# Design review: a minibinder against an actinomycete cupin

The starting design was an 86-residue minibinder that sat with its second and third helices against the strands and neighbouring loops of its target, a cupin from Actinomycetes. All structures and outcomes here come from prediction, and no affinity was measured.

Target sequence: MAEMTLESIGTHQLDAAKNSPNGRASRTLHSGARLRQTLMALTAGTRCDEHQSEGDATVQCLRGRVRLNAGERSILVEEGTLVDVPPWRHDLVADEDSLVILTVGLG

Starting binder: SEVEKYLSKLSPIEQDEVLEEFLQKKIKEYKNDPGYRSAYRKADSLLQQLEIGLLSAKEVLNLIIKIFDGPFVRALLNFVISFANQ

A model of the two together, with the target as the first chain:
């Protein structure tokens, strides 16, 4: 079984995101009964629509920079940082080509 | 459903992967076609919710069956079968 690093997966996903009509590409890293983790690549300016999480969630930025926006509020997620996803509706916007890990607790 | 039967044979990661690949394929087909704008937005919304972990693969499948027409669901079935045979 070939070992895949987060770096190699991320590089592949960035290439895929650049060729994607919606500017993003993701790959599930873990999908269990209580926890899901997804690696997502976003090209600069790409936006994931507003959503509200029912469970605990975090966004960890591996490369680039993204923002969690809710109305006038903005949470900056810089490379090398991890933030809690707020419990209210928010979108995710990439300021530059970015790689993030999304982690969601499922109960 | 027959799609659910074949999907359930895949590992949890593979279930996410096959749905993500299928939805991305449909989004690419619908891009820039005004006649498919509604289908594009529906497929993209489901893909985003799967990607961010808001919906599980099973929940996405159930919504696909409820929201989309027979030809769409048959295309998904064929895609899942092909994926499983790789």
């Amino acid at each position: 079984m070939a070992e895949m690093t987060l770096e190699s997966i991320g590089t592949h996903q960035l290439d895929a995101a650049k060729n994607s009509p919606n500017g993003r590409a993701s790959r599930t890293l873990h999908s269990g009964a209580r926890l899901r983790q997804t690696l997502m690549a976003l090209t600069a300016g790409t936006r994931c629509d507003e959503h509200q999480s029912e469970g605990d969630a975090t966004v960890q930025c591996l490369r680039g920079r993204v923002r969690l926006n809710a109305g006038e509020r903005s949470i900056l997620v810089e490379e090398g940082t991890l933030v809690d996803v707020p419990p209210w509706r928010h979108d995710l916007v990439a300021d530059e080509d970015s790689l993030v890990i999304l982690t969601v607790g499922l109960g | 459903s027959e799609v659910e039967k074949y999907l359930s044979k895949l590992s949890p990661i593979e279930q996410d992967e096959v749905l993500e690949e299928f939805l991305q394929k449909k989004i690419k087909e619908y891009k820039n076609d005004p006649g498919y704008r509604s289908a594009y937005r529906k497929a993209d919304s489901l893909l985003q919710q799967l990607e961010i972990g808001l919906l599980s693969a099973k929940e996405v499948l159930n919504l696909i069956i409820k929201i989309f027409d027979g030809p769409f669901v048959r295309a998904l079935l064929n895609f899942v079968i092909s994926f499983a045979n790789q």

On helix 2, binder P12 and D16 met the target around T28 and S31, Q24 hydrogen-bonded to target S20, and I27, K28 and K31 gathered around target P21. On helix 3, binder D44 and E51 both formed salt bridges with target R24, and Q48 hydrogen-bonded to target D49. Binder Q49, I52 and the loop residue L54 rested against target H51. Each trial edited the best binder so far, called the incumbent.

Trial 1. With Q48D+E51Y in the binder, the complex was predicted to be less stable than the starting one. Binder Q48 had bonded to target D49, and E51 to target R24, S26 and T38. The variant could not be placed reliably, so its contacts are unknown. Losing a salt bridge and putting an acid beside target D49 were both plausible costs.

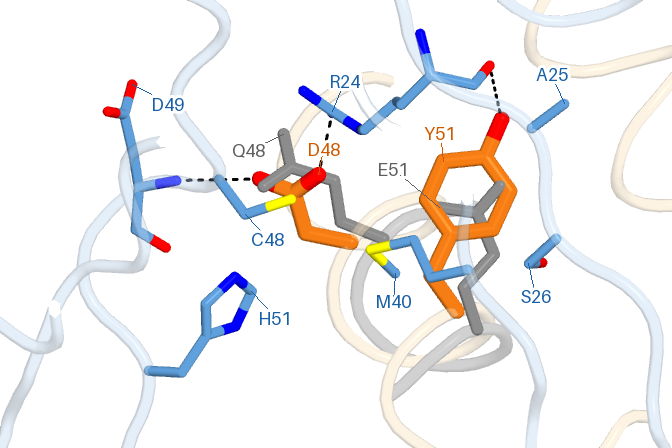
Binder edits E51Y and Q48D, with old side chains in gray, new ones in orange, and target residues including R24, S26 and D49 in blue. Here and below, any dashes link polar atoms that lie close in one sampled model; the discussion ignores those that don't recur across predictions.

Trial 2. According to the prediction, the I13W+E51A variant bound worse than the incumbent. Binder I13 had only grazed target T28, L29 and S31, and alanine at 51 could not keep the salt bridge to target R24. No dependable pose emerged to show whether the added bulk or the missing charge mattered more.

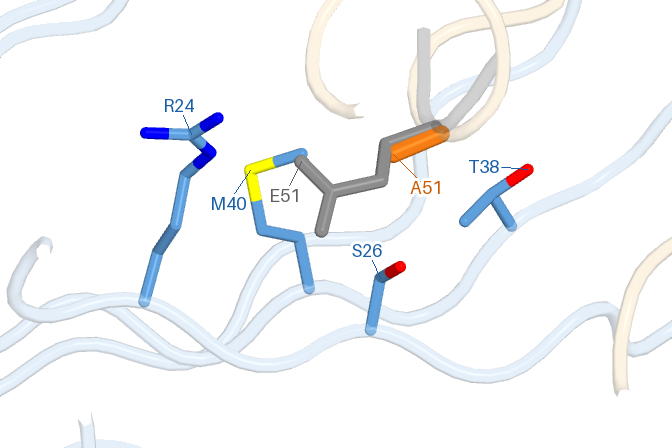
E51A near target R24, S26, T38 and M40, with the variant laid onto the earlier design's pose.

Trial 3. Q48F+L54Q was computed to be a large improvement on the incumbent, and both edits were carried forward. Binder F48 gave up the hydrogen bonds to target D49 and lay against target R24, M40, C48 and E50, suggesting that this partly nonpolar patch suited a ring better than an amide. Binder Q54 lost the leucine's contact with target H51, and P12 and D16 lost their hold around target T28 and S31. The ring is the more obvious explanation, but neither edit was tested alone.

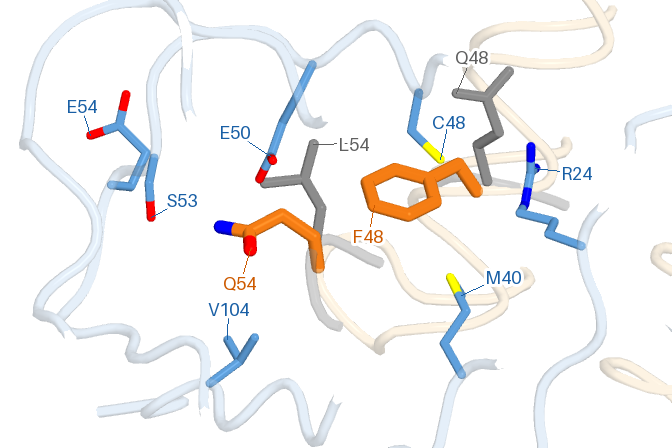
Q48F and L54Q among target R24, M40, C48, E50 and V104.

Trial 4. Introducing E20Y+K28A+G53A gave much tighter predicted binding, and this variant became the incumbent. Binder E20 had made no steady contact, whereas Y20 lay across target S26 and R27 and hydrogen-bonded to target T28 and R36. Binder A53 set its methyl group against target R36 and V104, and A28 still touched target P21. Binder D16 and E17 also engaged target T28 and R27, respectively. Fuller coverage of the strands probably explained the gain, though the credit belongs to the set.

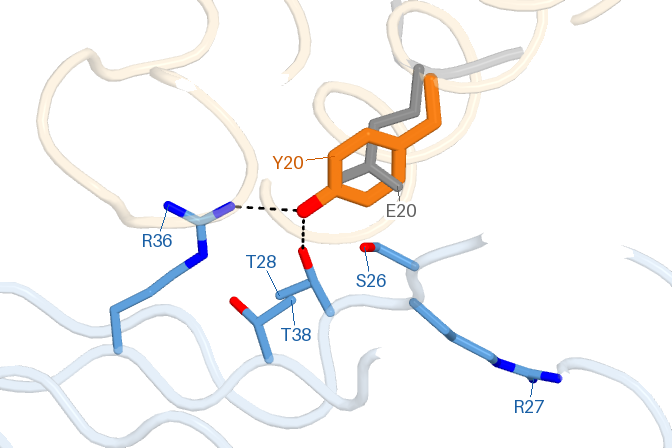
E20Y beside target S26, R27, T28 and R36, with the old binder laid onto the new pose.

Trial 5. Once the binder acquired P34E+D44K+A53G, the modelled complex was far less stable. Binder K44 lost the aspartate's hydrogen bond to target N22 and its salt bridge to target R24, whose charge would be expected to repel lysine. Binder G53 gave up the packing on target R36 and V104. Binder position 34 made no steady contact in either form, so the other two edits were the likelier causes.

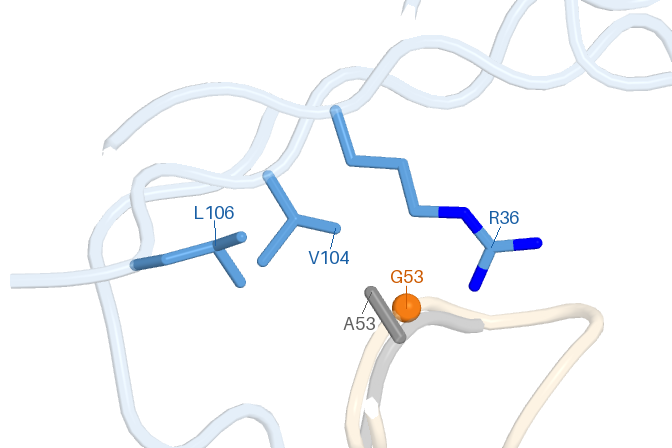
A53G beside target R36, V104 and L106.

Trial 6. The D16W+A53W variant was predicted to bind far worse than the incumbent. Binder W16 lost the hydrogen bond to target T28 and the salt bridge to target R36. Binder W53 reached target T28 and S31 but left V104, while binder E17 came away from the strand. The two bulky rings may have disturbed the seating of helix 2, at a cost their new contacts did not repay.

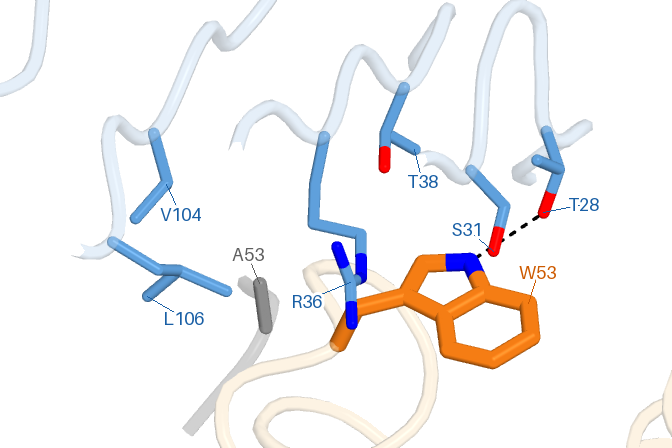
A53W among target T28, S31, R36 and V104.

Trial 7. I27V+K31R+I52V registered as a large predicted regression. The shorter binder V27 only brushed target P21, and R31 stayed against that proline but lost the hydrogen bond to its backbone. Binder V52 still met target H51. A looser grip on the proline loop may have contributed, along with the loss of hydrogen bonds from binder D16 and E17 to target T28.

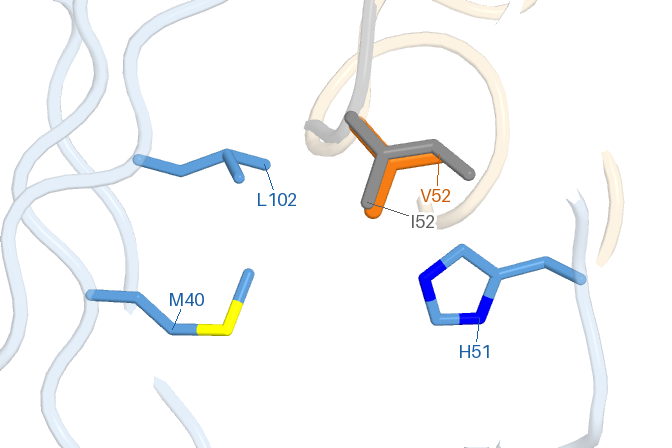
I52V beside target M40, H51 and L102.

Trial 8. Introducing E17D+I27M tightened predicted binding, and the pair was kept in the new incumbent. Binder D17 preserved the glutamate's contacts with target R27 and the T28 backbone, while M27 touched target N22 as well as P21. Hydrogen bonds appeared from binder D16 to target S31 and from binder Y40 to the target P21 backbone. A shorter acid and a flexible methionine may together have let the helices settle more closely.

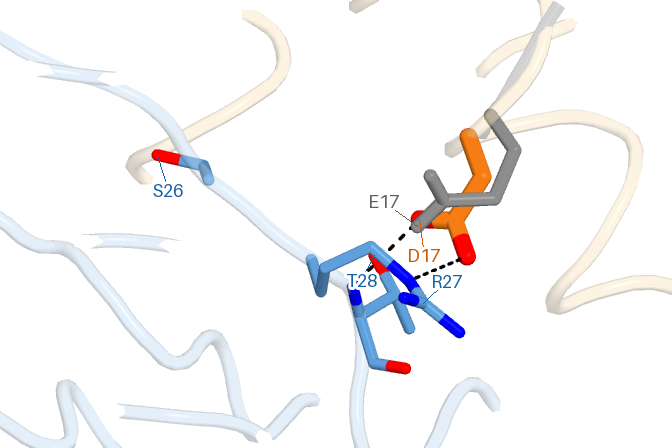
E17D beside target S26, R27 and T28.

Trial 9. Carrying Y40K+D44E, the modelled complex appeared far less stable than the incumbent. Binder K40 lost both the ring packing and the backbone hydrogen bond at target P21, and binder K31 let go of the same residue. Binder E44 kept its charge but no longer bonded to target N22 or R24, which suggests that side-chain length mattered there too.

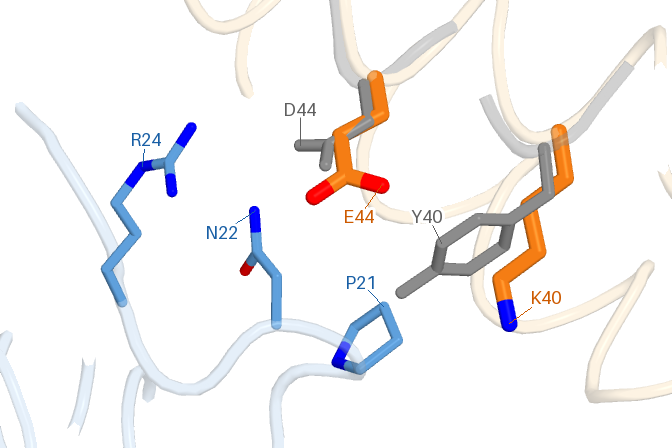
D44E and Y40K near target P21, N22 and R24.

Trial 10. With Y20F+D44Q in the binder, the complex was predicted to be less stable. Binder F20 still covered target S26 and R27 but, lacking the hydroxyl, made no hydrogen bonds to target T28 and R36. The neutral binder Q44 lost the salt bridge to target R24 and only skimmed N22. Either loss could have accounted for the decline.

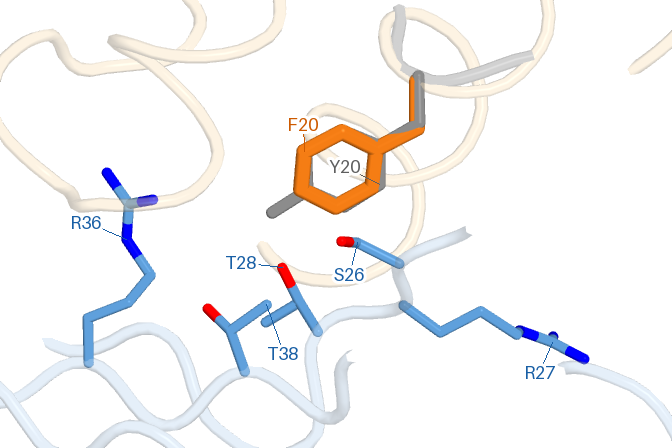
Y20F among target S26, R27, T28 and R36.

Trial 11. According to the prediction, the D17E+F48N+A53G variant bound far worse than the incumbent. Binder N48 touched target D49 in place of the ring's contacts with target R24, C48 and H51. Binder E17 and G53 made only marginal contact. Glutamate at 17 had served in an earlier incumbent, so the packing lost at 48 and 53 seemed the likelier cause.

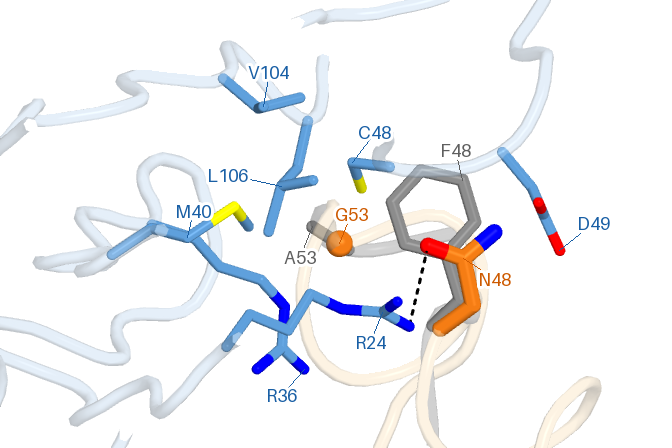
F48N and A53G among target R24, R36, C48, D49 and V104.

Trial 12. A28I+I52N was computed to be a regression from the incumbent. Binder I28 still met target P21, and N52 added a hydrogen bond to target H51. However, binder Q24, M27 and K31 each lost a contact with target P21 or N22. The larger residue at 28 may have crowded that loop, or an amide may have been a poor substitute for nonpolar bulk at 52.

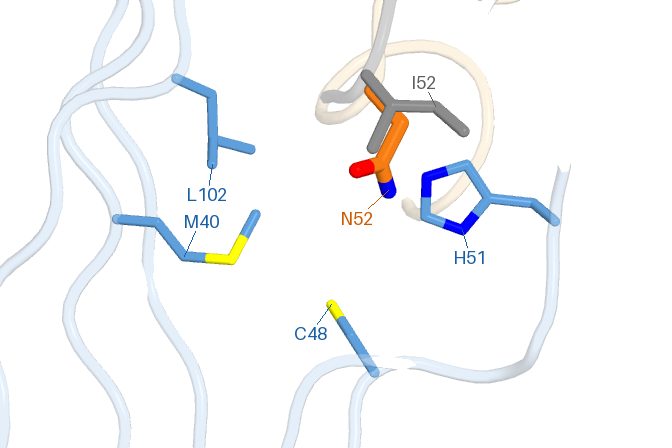
I52N beside target M40, C48, H51 and L102.

Trial 13. Introducing D44L+E51A+I52V gave much looser predicted binding. The edits removed both binder acids that had paired with target R24 and shortened the side chain resting on target H51. Leaving the arginine without those partners was a reasonable explanation, but the pose was too uncertain to confirm it.

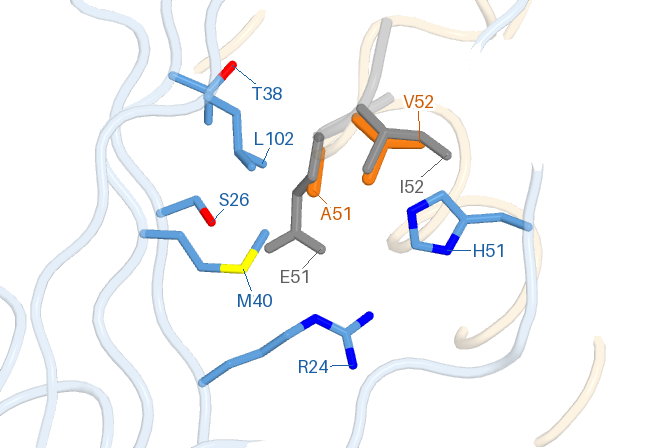
E51A and I52V near target R24, S26, M40 and H51, with the variant laid onto the earlier design's pose.

Trial 14. Carrying D16S+Y20F+E51D, the modelled complex appeared far less stable than the incumbent. Binder S16 kept target T28 but lost the bonds to target S31 and R36, and F20 again lacked the tyrosine's hydrogen bonds. Binder D51 retained its bonds to target R24 and S26, though its backbone no longer bonded to target T38. New binder backbone bonds to target R36 apparently did not make up for this thinner polar network.

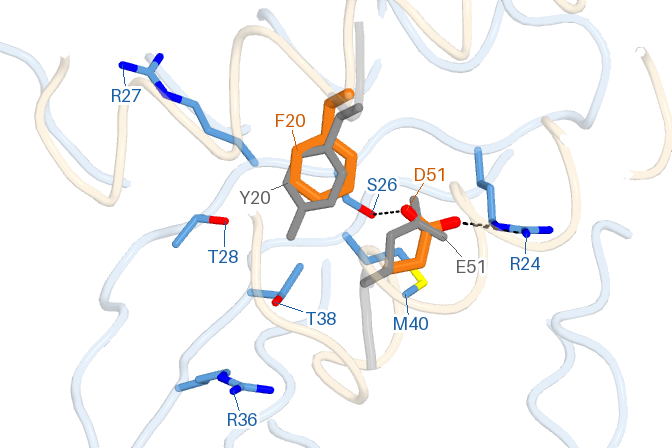
E51D and Y20F among target R24, S26, T28, R36 and T38.

Trial 15. Once the binder acquired D17P+A28T+Q54M, the complex was predicted to be far less stable. Binder P17 lost contact with target R27 and T28, and proline may also have distorted helix 2. Binder T28 scarcely reached target P21, and M54 lost the glutamine's hydrogen bond to the target Q52 backbone. Three separate parts of the interface thus gave up contacts at once.

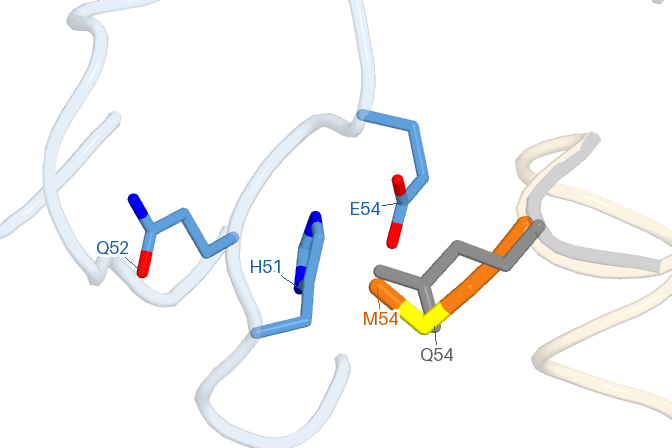
Q54M beside target H51, Q52 and E54.

Trial 16. The P12S+I13Y+L50D variant was predicted to bind far worse than the incumbent. Binder P12 had been peripheral, I13 had rested on target T28, and L50 had bonded to target R36 through its backbone. With no trustworthy pose, contacts could not explain the result. One possibility is that a charge in place of leucine upset the binder's own packing.

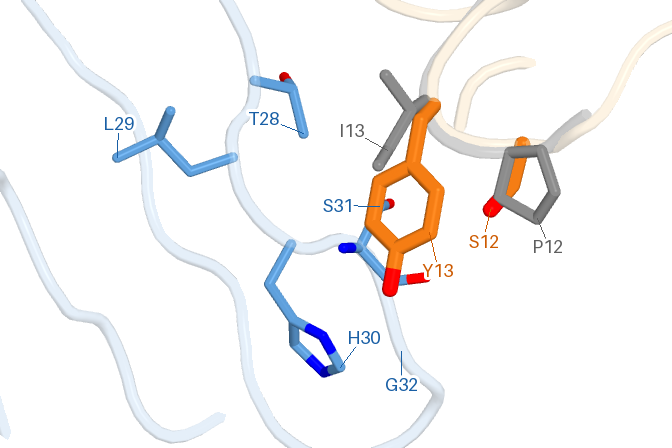
I13Y and P12S near target T28, L29, H30 and S31, with the variant laid onto the earlier design's pose.

Trial 17. K31L+A53Y came out as a large predicted regression. Binder L31 still touched target P21 but could not hydrogen-bond to its backbone. Binder Y53 stayed on target R36 and exchanged V104 for L106, while binder D17 lost target R27 and T28. As with tryptophan, a large ring at 53 may have unseated helix 2.

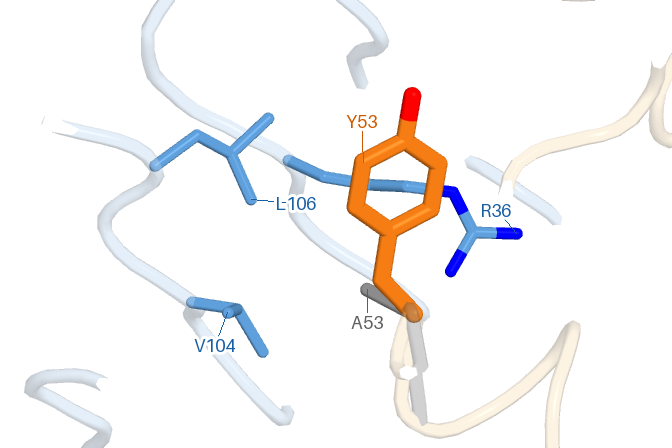
A53Y beside target R36, V104 and L106.

Trial 18. Introducing Q24V+E51F made predicted binding much looser. Binder V24 lost the hydrogen bonds to target N22 and the R24 backbone. Binder F51 lay on target S26, R27 and T38 without the salt bridge to target R24, and the pose shifted. Nonpolar contact seemed unable to replace the polar bonds that had held the binder in register.

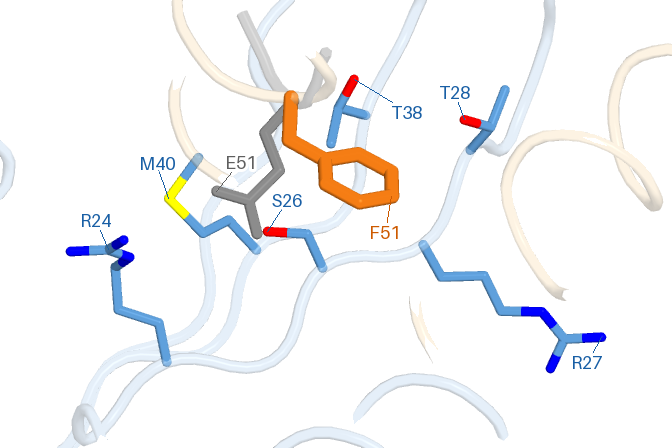
E51F among target R24, S26, R27 and T38.

Trial 19. Carrying I52V+A53E, the modelled complex appeared far less stable than the incumbent. Binder V52 kept its contact with target H51. Binder E53 lost the alanine's packing and formed no salt bridge with nearby target R36, while binder D17 and Y20 came off target R27. The site probably lacked room for glutamate, although the valine may have shared the cost.

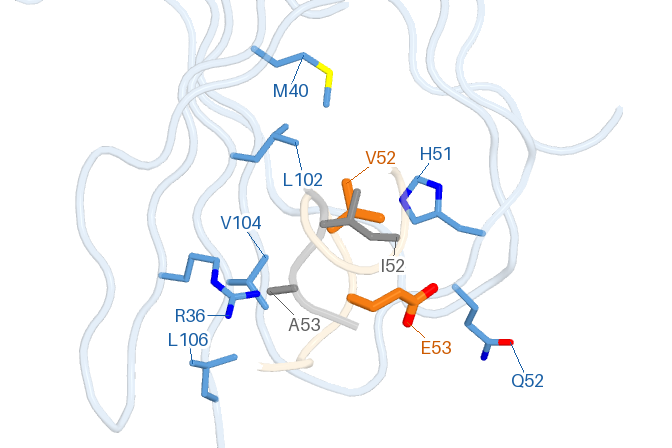
A53E and I52V among target R36, H51, Q52 and V104.

The best design overall was the one from trial 8, carrying E17D+E20Y+I27M+K28A+Q48F+G53A+L54Q. It was predicted to bind far better than the starting design, and its interface was modelled with confidence.

Final binder: SEVEKYLSKLSPIEQDDVLYEFLQKKMAEYKNDPGYRSAYRKADSLLFQLEIAQLSAKEVLNLIIKIFDGPFVRALLNFVISFANQ

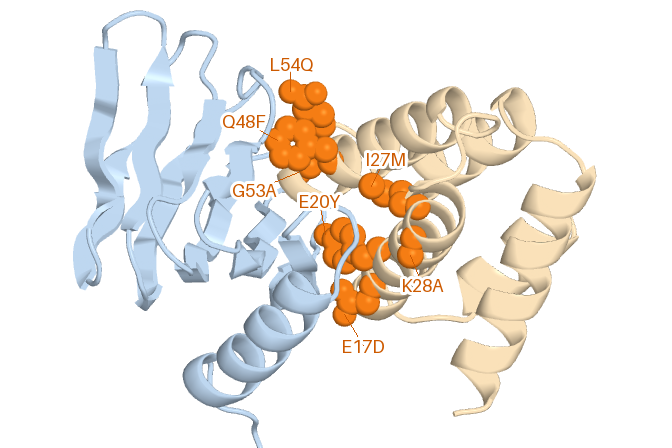
The whole final complex, with the target in pale blue, the binder in pale orange, and side chains that differ from the start as orange spheres.

The predictions favor a binder that holds the target's strands and its P21 loop together, although every trial combined edits and preferences at single positions are therefore inferred. Around target R24, they favor aspartate at binder position 44, glutamate at 51, phenylalanine at 48 and glutamine at 24, with isoleucine at 52 against target H51. Along target S26 to T28 and R36, they favor aspartates at binder 16 and 17 and a tyrosine at 20, which supplies both a ring and a hydroxyl. At target P21, they favor methionine at binder 27, a small residue at 28, and lysine at 31 and tyrosine at 40 as hydrogen-bond donors. Against target R36 and V104, alanine at binder 53 appears to be the right size.

The predictions disfavor removing or resizing the acids at binder 44 and 51, putting glycine, glutamate or a large ring at 53, placing proline at 17, and trading established hydrogen bonds around target P21 and T28 for nonpolar bulk.